Our target was an anti-sigma factor antagonist from Petrotogaceae.

Target sequence: MKKEIYGNSATIFLQGRIDITNSEELRDELNELAENGIKRIFIDMSKLDYIDSSGLGRILYFFMNYKKKGGSMELHNVRNENVKKVIEIVKLDKIIPVREYDVE

Starting binder: MKKKSSSRKSKREILQLLQAFMLPLLRIVIDFFIKDDDDDDGGESKERARKDLQEKYKEYSEELKKKTDDPELIKEFRSDYRTNQEILQ

Predicted complex (target, then binder):
Amino acid sequence: MKKEIYGNSATIFLQGRIDITNSEELRDELNELAENGIKRIFIDMSKLDYIDSSGLGRILYFFMNYKKKGGSMELHNVRNENVKKVIEIVKLDKIIPVREYDVE
Amino acid sequence: MKKKSSSRKSKREILQLLQAFMLPLLRIVIDFFIKDDDDDDGGESKERARKDLQEKYKEYSEELKKKTDDPELIKEFRSDYRTNQEILQ
């Protein structure tokens, strides 16, 4: 998965599928950013085609611990209908900010 | 020649089955965090969420065993349950 770092901010670009067989990779990438002093994380989901509750659980677990340490995190550009549905069903958007913006 | 048995599930079908059981556990956890703190009764709501999570896991573990005898699926569901327990810590 691609990462872009700008000062104390970083964006992780998810693509393809995240499920229980690979959700630990997402956890490890997020933890690495926090350990390197990143204070703002954006998770771009524009190319994400599938995520299950294990992937969402990893994001939630990280978000709660990261916020306690003064970090901030947002989900950006949720476009796939199935990804939108699972986020809505579990109400993750009630806890983690979800934003859309124009892609240049 | 007989058609390949439909009872042998593909990786995608197995993951979809597992997702149906994992999703309600995550929902219990998220519902706890959505709750207004003004209703918090000295941590009793957190303990109730832990109890609800455990009860649902027990129920769904038995239901999952009815749908598959694959020990790796049972193990992965238990691992998912433990992750949800950690979120509630």

Every structure here was computed, and every verdict on binding is a prediction, not a measurement.

## Step 1: T83Y

We began with T83Y in the binder's third helix, where Thr83 only grazed the target's Arg58. The swap was predicted to leave binding about equally strong, so the starting design remained our template. Tyrosine reached the target's Gly57, Arg58 and Tyr61, but the binder's Met22 lost touch with Ser54, perhaps offsetting the gain.

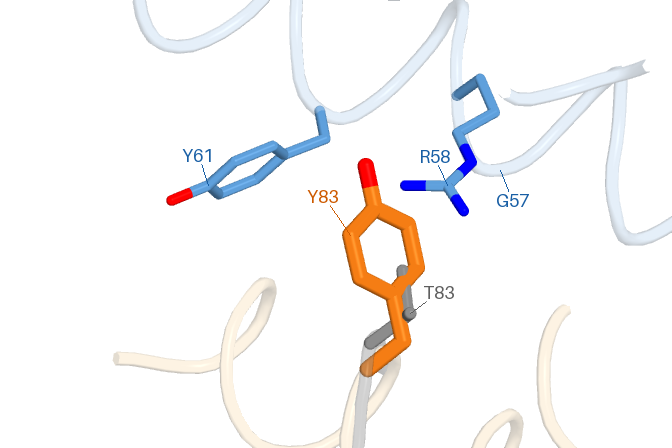
T83Y beside the target's Gly57, Arg58 and Tyr61, with the old side chain gray, the new one orange and target residues blue. These views use one predicted model apiece and draw its polar contacts as dashes; only those that persist from model to model count as bonds in the text.

## Step 2: L23F, L26R, F33Y, I87V

In the binder's first helix, Leu23 touched the target's Ile89 and Val90, Leu26 lay against Ser53, Leu56, Gly57 and Val90, and Phe33 met Met64. In the third, Ile87 covered the target's Gly57, Leu60 and Tyr61. Relative to the template, L23F, L26R, F33Y and I87V made a far poorer predicted binder. No reliable bound arrangement emerged. Arginine in a largely nonpolar pocket was a suspect, though we could not single it out.

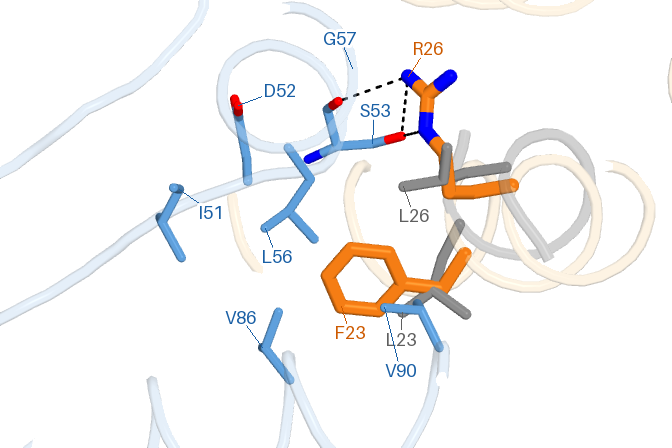
L26R and L23F near the target's Ser53, Leu56, Gly57 and Val90.

## Step 3: R12S, F33W, T83N, I87Q

The binder's Arg12 sat near the target's like-charged Arg17, while Phe33, Thr83 and Ile87 faced Met64, Arg58 and the Gly57–Tyr61 stretch, respectively. The variant with R12S, F33W, T83N and I87Q was computed to bind far worse than the template. Ser12 made no lasting contact, Trp33 and Asn83 added none, and Gln87 kept only Tyr61. The binder's Gln19 also left Ser53 for Tyr50. Lost nonpolar contact at position 87 may have contributed.

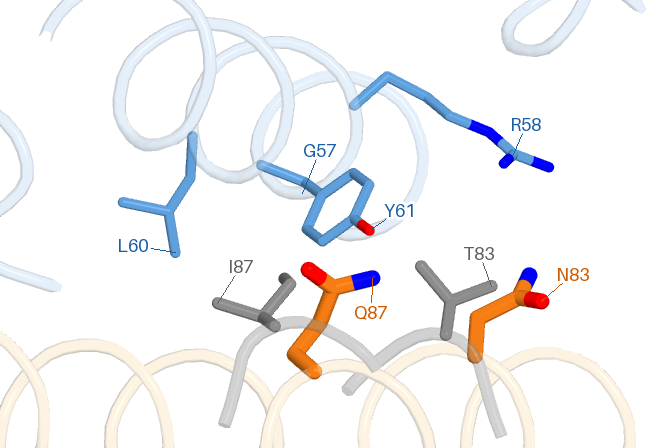
I87Q and T83N with the target's Gly57, Arg58, Leu60 and Tyr61.

## Step 4: T83L

We returned to the binder's Thr83, at the fringe of the target's Arg58, with T83L. This mutation strengthened predicted binding and gave us a new template. Leucine settled against the target's Ser54, Gly57 and Arg58, although the binder's Leu26 let go of Gly57. Glycine leaves room on a helix surface, and leucine probably fitted that space better than small threonine or bulky tyrosine.

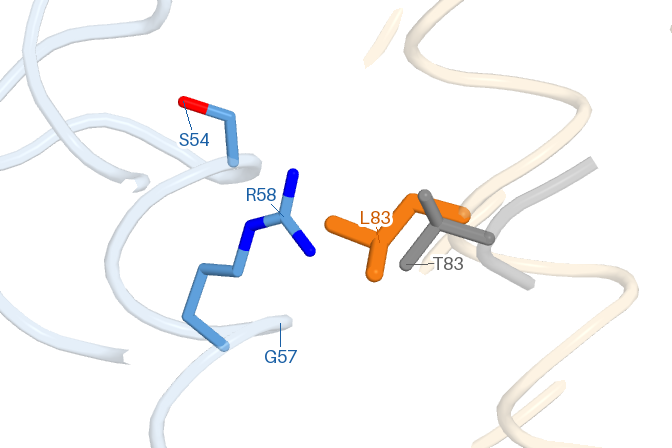
T83L against the target's Ser54, Gly57 and Arg58.

## Step 5: Q19L, R27E, E86D, I87N

The binder's Gln19 touched the target's Asp52 and hydrogen-bonded to Ser53. Arg27 bonded to the backbone of the target's Ile89 and lay along Val90 and Lys91, while Glu86 brushed Tyr61 beside Ile87's patch. With Q19L, R27E, E86D and I87N, the variant was expected to bind far less avidly than the template. It could not be placed convincingly on the target. Leucine cannot make Gln19's hydrogen bonds, and asparagine is a poor stand-in for isoleucine, so several losses may have added up.

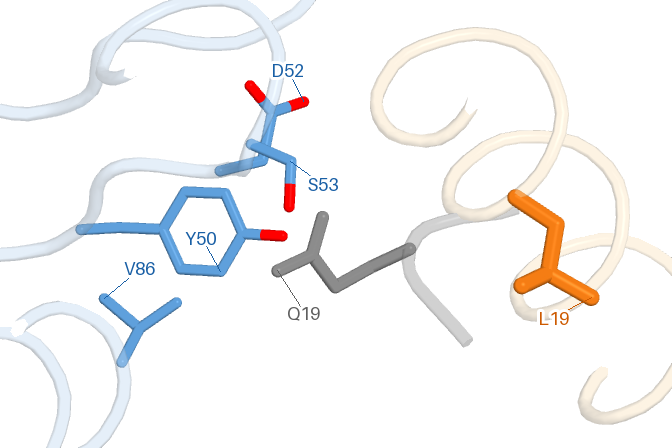
Q19L, overlaid on the earlier design's pose, near the target's Tyr50, Asp52, Ser53 and Val86.

## Step 6: M22E

Next came M22E in the first helix, where the binder's Met22 rested on the target's Asp52. Swapping in glutamate left a much weaker predicted binder. Glu22 touched Ser53 but put its negative charge beside Asp52, and the binder's Gln19 traded its Ser53 hydrogen bonds for one to the Ile51 backbone. Repulsion most likely disturbed this polar corner.

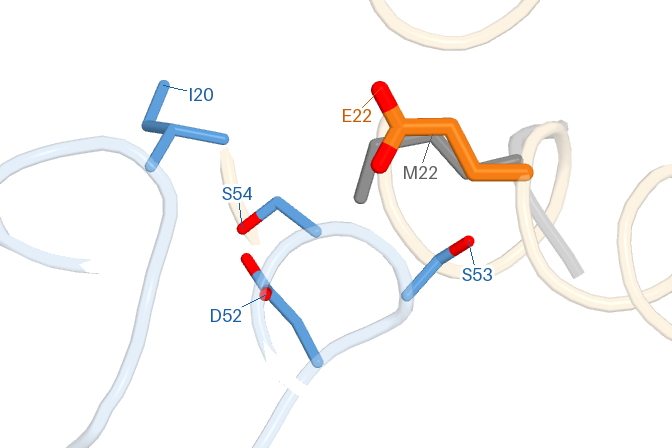
M22E among the target's Ile20, Asp52, Ser53 and Ser54.

## Step 7: R27K, E76Q

The binder's Arg27 bonded to the target's Ile89 backbone and touched Val90, but crowded positively charged Lys91. Glu76, in the third helix, touched the target's Ile20. Together, R27K and E76Q made a better predicted binder, which became the template. Lys27 lay along Ile89 and Val90, without the hydrogen bond and still near Lys91, and Gln76 stayed on Ile20. A neutral amide may suit that nonpolar neighbor, but the contacts did not clearly explain the gain.

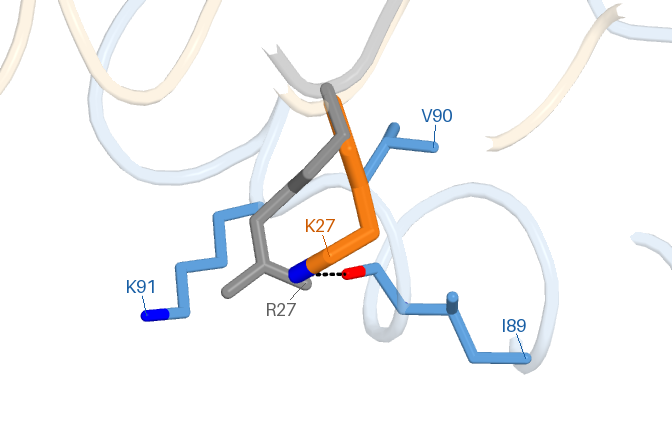
R27K beside the target's Ile89, Val90 and Lys91.

## Step 8: I30V

The binder's Ile30 nestled among the target's Leu60, Val90, Lys91, Leu92 and Ile95. The I30V variant was modelled as binding about as well as the template, which we kept. Valine gave up Leu60 and Leu92, while the binder's Phe33 picked up Ile95 and Leu15 reached Asp19, possibly compensating.

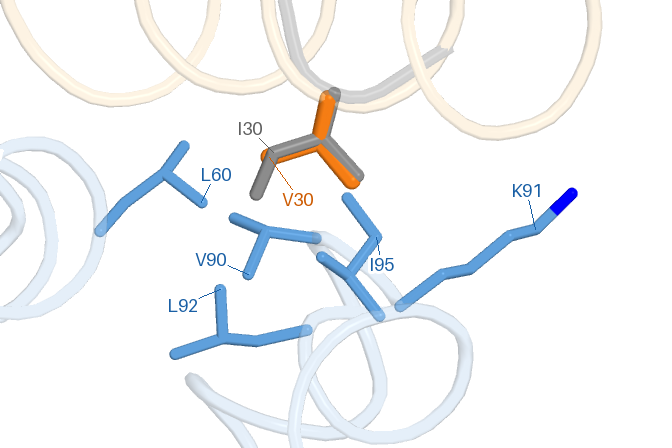
I30V among the target's Leu60, Val90, Lys91, Leu92 and Ile95.

## Step 9: L26D, I34V

Here the binder's Leu26 lay against the target's Ser53, Leu56 and Val90, and Ile34 against Lys91, Lys94 and Ile95. L26D with I34V sharply weakened predicted binding, leaving no trustworthy model of the complex. Burying a charge at position 26 seemed the likelier cause, echoing the arginine of step 2, though neither was tested alone.

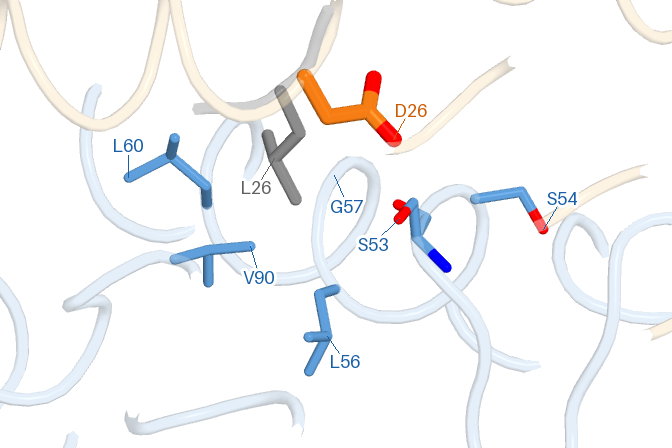
L26D, overlaid on the earlier design's pose, near the target's Ser53, Leu56, Gly57 and Val90.

## Step 10: L18Y, Q19R, I30F, Q76E

The binder's Leu18 and Gln76 both touched the target's Ile20, Gln19 held Ser53, and Ile30 filled the hollow by Leu60 and Val90. The variant carrying L18Y, Q19R, I30F and Q76E was predicted to bind far less avidly than the template. Its position on the target was uncertain. Larger side chains may have crowded these sites, but blame could not be assigned.

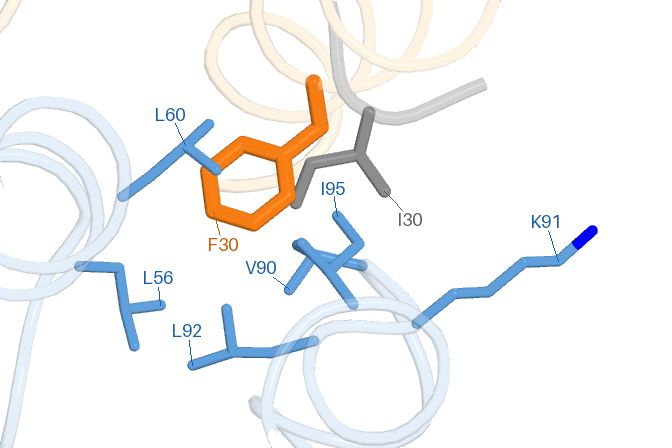
I30F near the target's Leu56, Leu60, Val90, Leu92 and Ile95.

## Step 11: I30V, F33L

We paired I30V, in that same hollow, with F33L, where the binder's Phe33 touched only the target's Met64. The swaps left an equally good predicted binder, and the template stood. Val30 kept just Val90 and Lys91, while Leu33 spread across Leu60, Met64 and Ile95. Leucine apparently covered ground that valine had vacated.

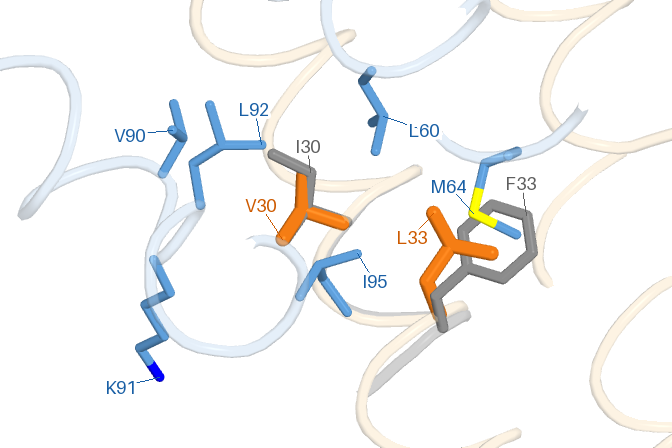
I30V and F33L with the target's Leu60, Met64, Val90, Lys91 and Ile95.

## Step 12: K11I, L23F, I34T, E86D

The binder's Lys11 skimmed the target's Thr21, and Leu23 touched Ile89 and Val90 with a backbone hydrogen bond to Ser53. Ile34 met the target's Lys91, Lys94 and Ile95, and Glu86 leaned on Tyr61. Relative to the template, K11I, L23F, I34T and E86D made a much poorer predicted binder. Ile11 found no partner, Thr34 lost Lys91, and Asp86 kept Tyr61. Phe23 shifted toward Asp52, Ser53 and Val86, while the binder's Gln19, Met22 and Leu26 each lost contact area, suggesting that the ring pried its neighbors away.

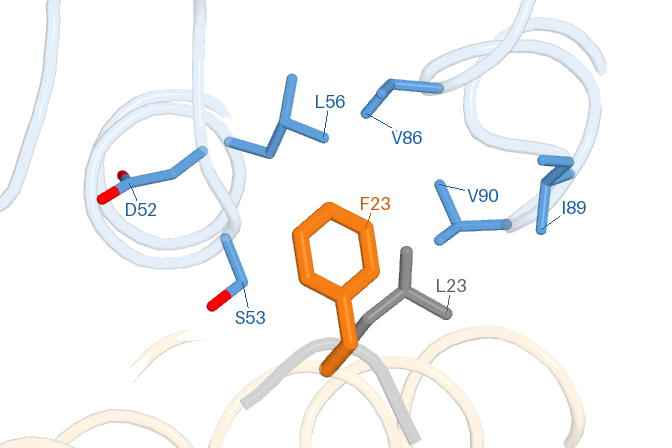
L23F near the target's Asp52, Ser53, Val86, Ile89 and Val90.

## Step 13: F33W, I34W

F33W and I34W enlarged the binder's residues facing the target's Met64 and its Lys91, Lys94 and Ile95, respectively. This variant was computed to be a far worse binder than the template. Trp33 still met Met64, but Trp34 kept only Lys94. Farther along the binder's helix, Leu18, Gln19 and Met22 also shed contacts, as though the added bulk had tilted it.

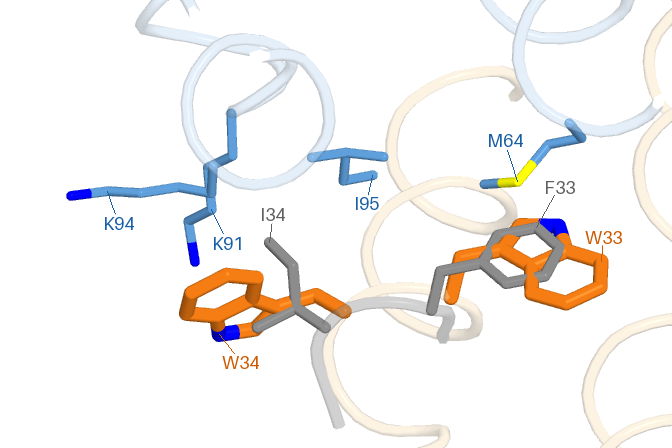
I34W and F33W beside the target's Met64, Lys91, Lys94 and Ile95.

## Step 14: D39A, D80F

The binder's Asp39 lay in a loop with no persistent target contact, and Asp80, in the third helix, grazed the target's Ile20 and Ser54. D39A with D80F left predicted binding essentially unchanged, and we carried neither forward. Ala39 stayed unengaged. Phe80 reached Ser53 and Ser54, but the binder's Ile87 lost Gly57, perhaps an even trade.

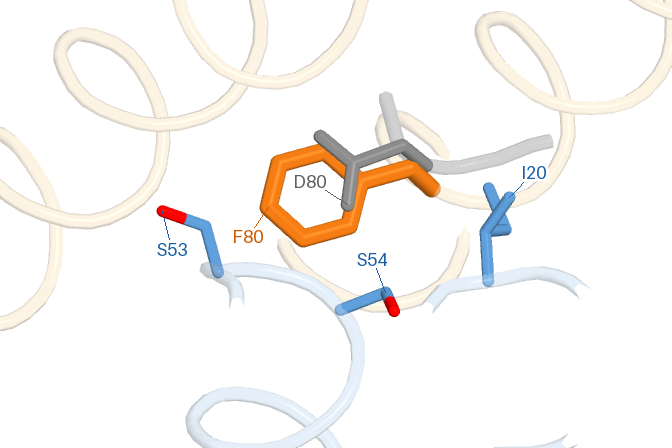
D80F near the target's Ile20, Ser53 and Ser54.

## Step 15: K2R, D31E

The binder's Lys2 sat in a loop clear of the target, and Asp31, in the first helix, just reached the target's Lys91. The K2R, D31E variant was expected to bind about as well as the template, which stayed in place. Neither new residue held a contact, and both preserved charge, so probably little of consequence had changed.

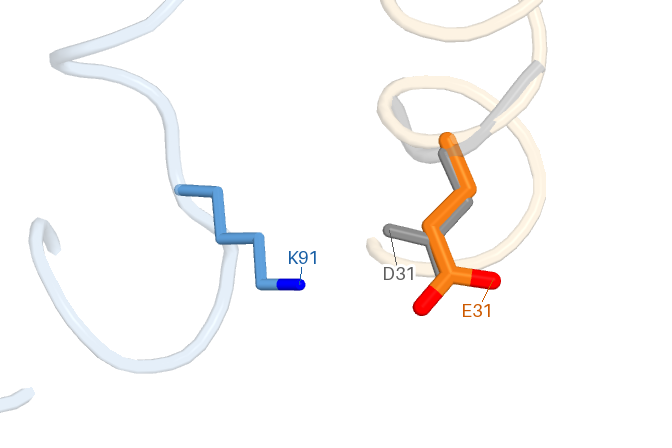
D31E with the target's Lys91.

## Step 16: I30V, F33L, E59K, P71K

We revisited the binder's Ile30 and Phe33, facing the target's Leu60–Val90 hollow and Met64. I30V and F33L were joined by E59K and P71K, at second- and third-helix positions that did not engage the target. Swapping in all four gave a stronger predicted binder and a new template. Val30 touched Val90 and Lys91, Leu33 touched Leu60 and Met64, and the binder's Asp31 formed a salt bridge with Lys91. Since I30V and F33L had been neutral in step 11, one or both lysines apparently made the difference. Neither touched the target, so any effect was presumably indirect, through charge or helix shape.

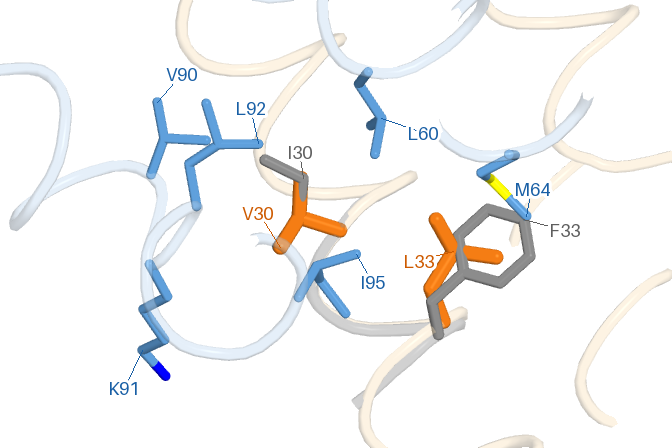
I30V and F33L among the target's Leu60, Met64, Val90, Lys91 and Ile95.

## Step 17: E86K

The binder's Glu86 now leaned on the target's Tyr61 and hydrogen-bonded to it. E86K made an equivalent predicted binder, so we retained the template. Lysine kept the contact without the hydrogen bond, and the binder's Asp31 lost its salt bridge while Asp80 gained Ser54. Neither lost bond seemed essential.

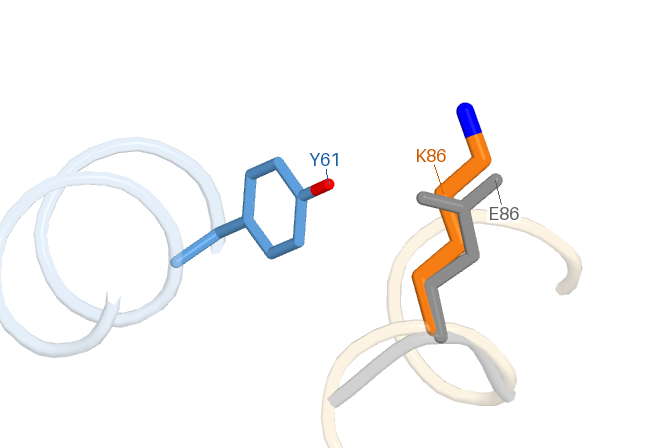
E86K against the target's Tyr61.

## Step 18: L18A, E86Q

L18A shortened the binder's Leu18, which touched the target's Ile20, and E86Q neutralized Glu86 beside Tyr61. This variant was predicted to bind far worse than the template. Ala18 no longer reached the target, the binder's Met22 lost Asp52, and Gln86 kept Tyr61 without a hydrogen bond. Because position 86 had tolerated lysine, losing the leucine was the likelier cause.

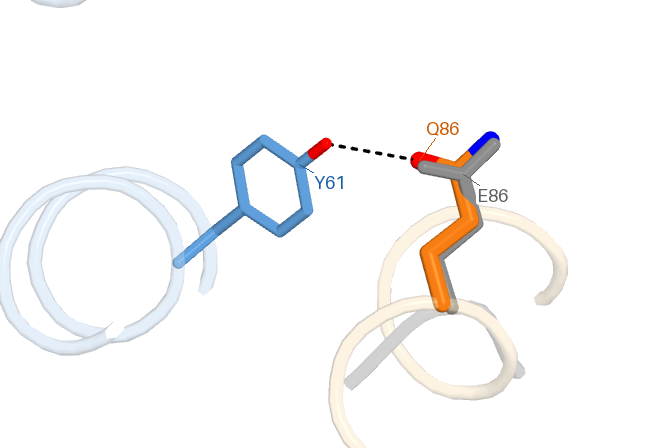
E86Q beside the target's Tyr61.

## The design and its lessons

Our best design came from step 16 and carried R27K, I30V, F33L, E59K, P71K, E76Q and T83L. It was predicted to bind far better than the starting design, with a confidently modelled interface.

Final binder: MKKKSSSRKSKREILQLLQAFMLPLLKIVVDFLIKDDDDDDGGESKERARKDLQEKYKKYSEELKKKTDDKELIKQFRSDYRLNQEILQ

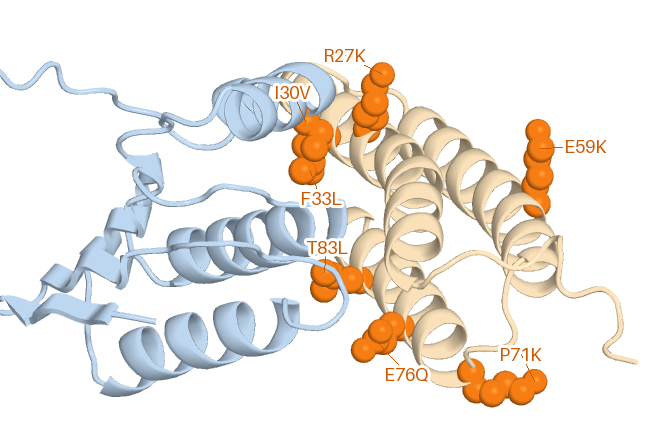
The final complex, with the target pale blue, the binder pale orange and side chains changed from the start shown as orange spheres.

So what did this target want? The predictions favored a strip of medium-sized nonpolar side chains along the binder's first helix. Leu23, Leu26, Val30, Leu33 and Ile34 covered the target's Leu56, Leu60, Met64, Ile89, Val90 and Ile95, with isoleucine also acceptable at 30 and phenylalanine at 33. At the strip's other end, they favored keeping the binder's Leu18 on Ile20, uncharged Met22 beside Asp52, and Gln19 hydrogen-bonded to Ser53.

On the third helix, they favored Leu83 over the target's Gly57, the only single mutation predicted to help, with nonpolar Ile87 against Leu60 and Tyr61. Position 86 accepted either charge, and Lys27 and Gln76 were favored as a pair.

The clearest thing to avoid was a negative charge at binder position 22. Charges at 26, polar residues at 87, alanine at 18, phenylalanine at 23 and tryptophan at 33 or 34 also looked unfavorable, though each was tried only alongside other mutations.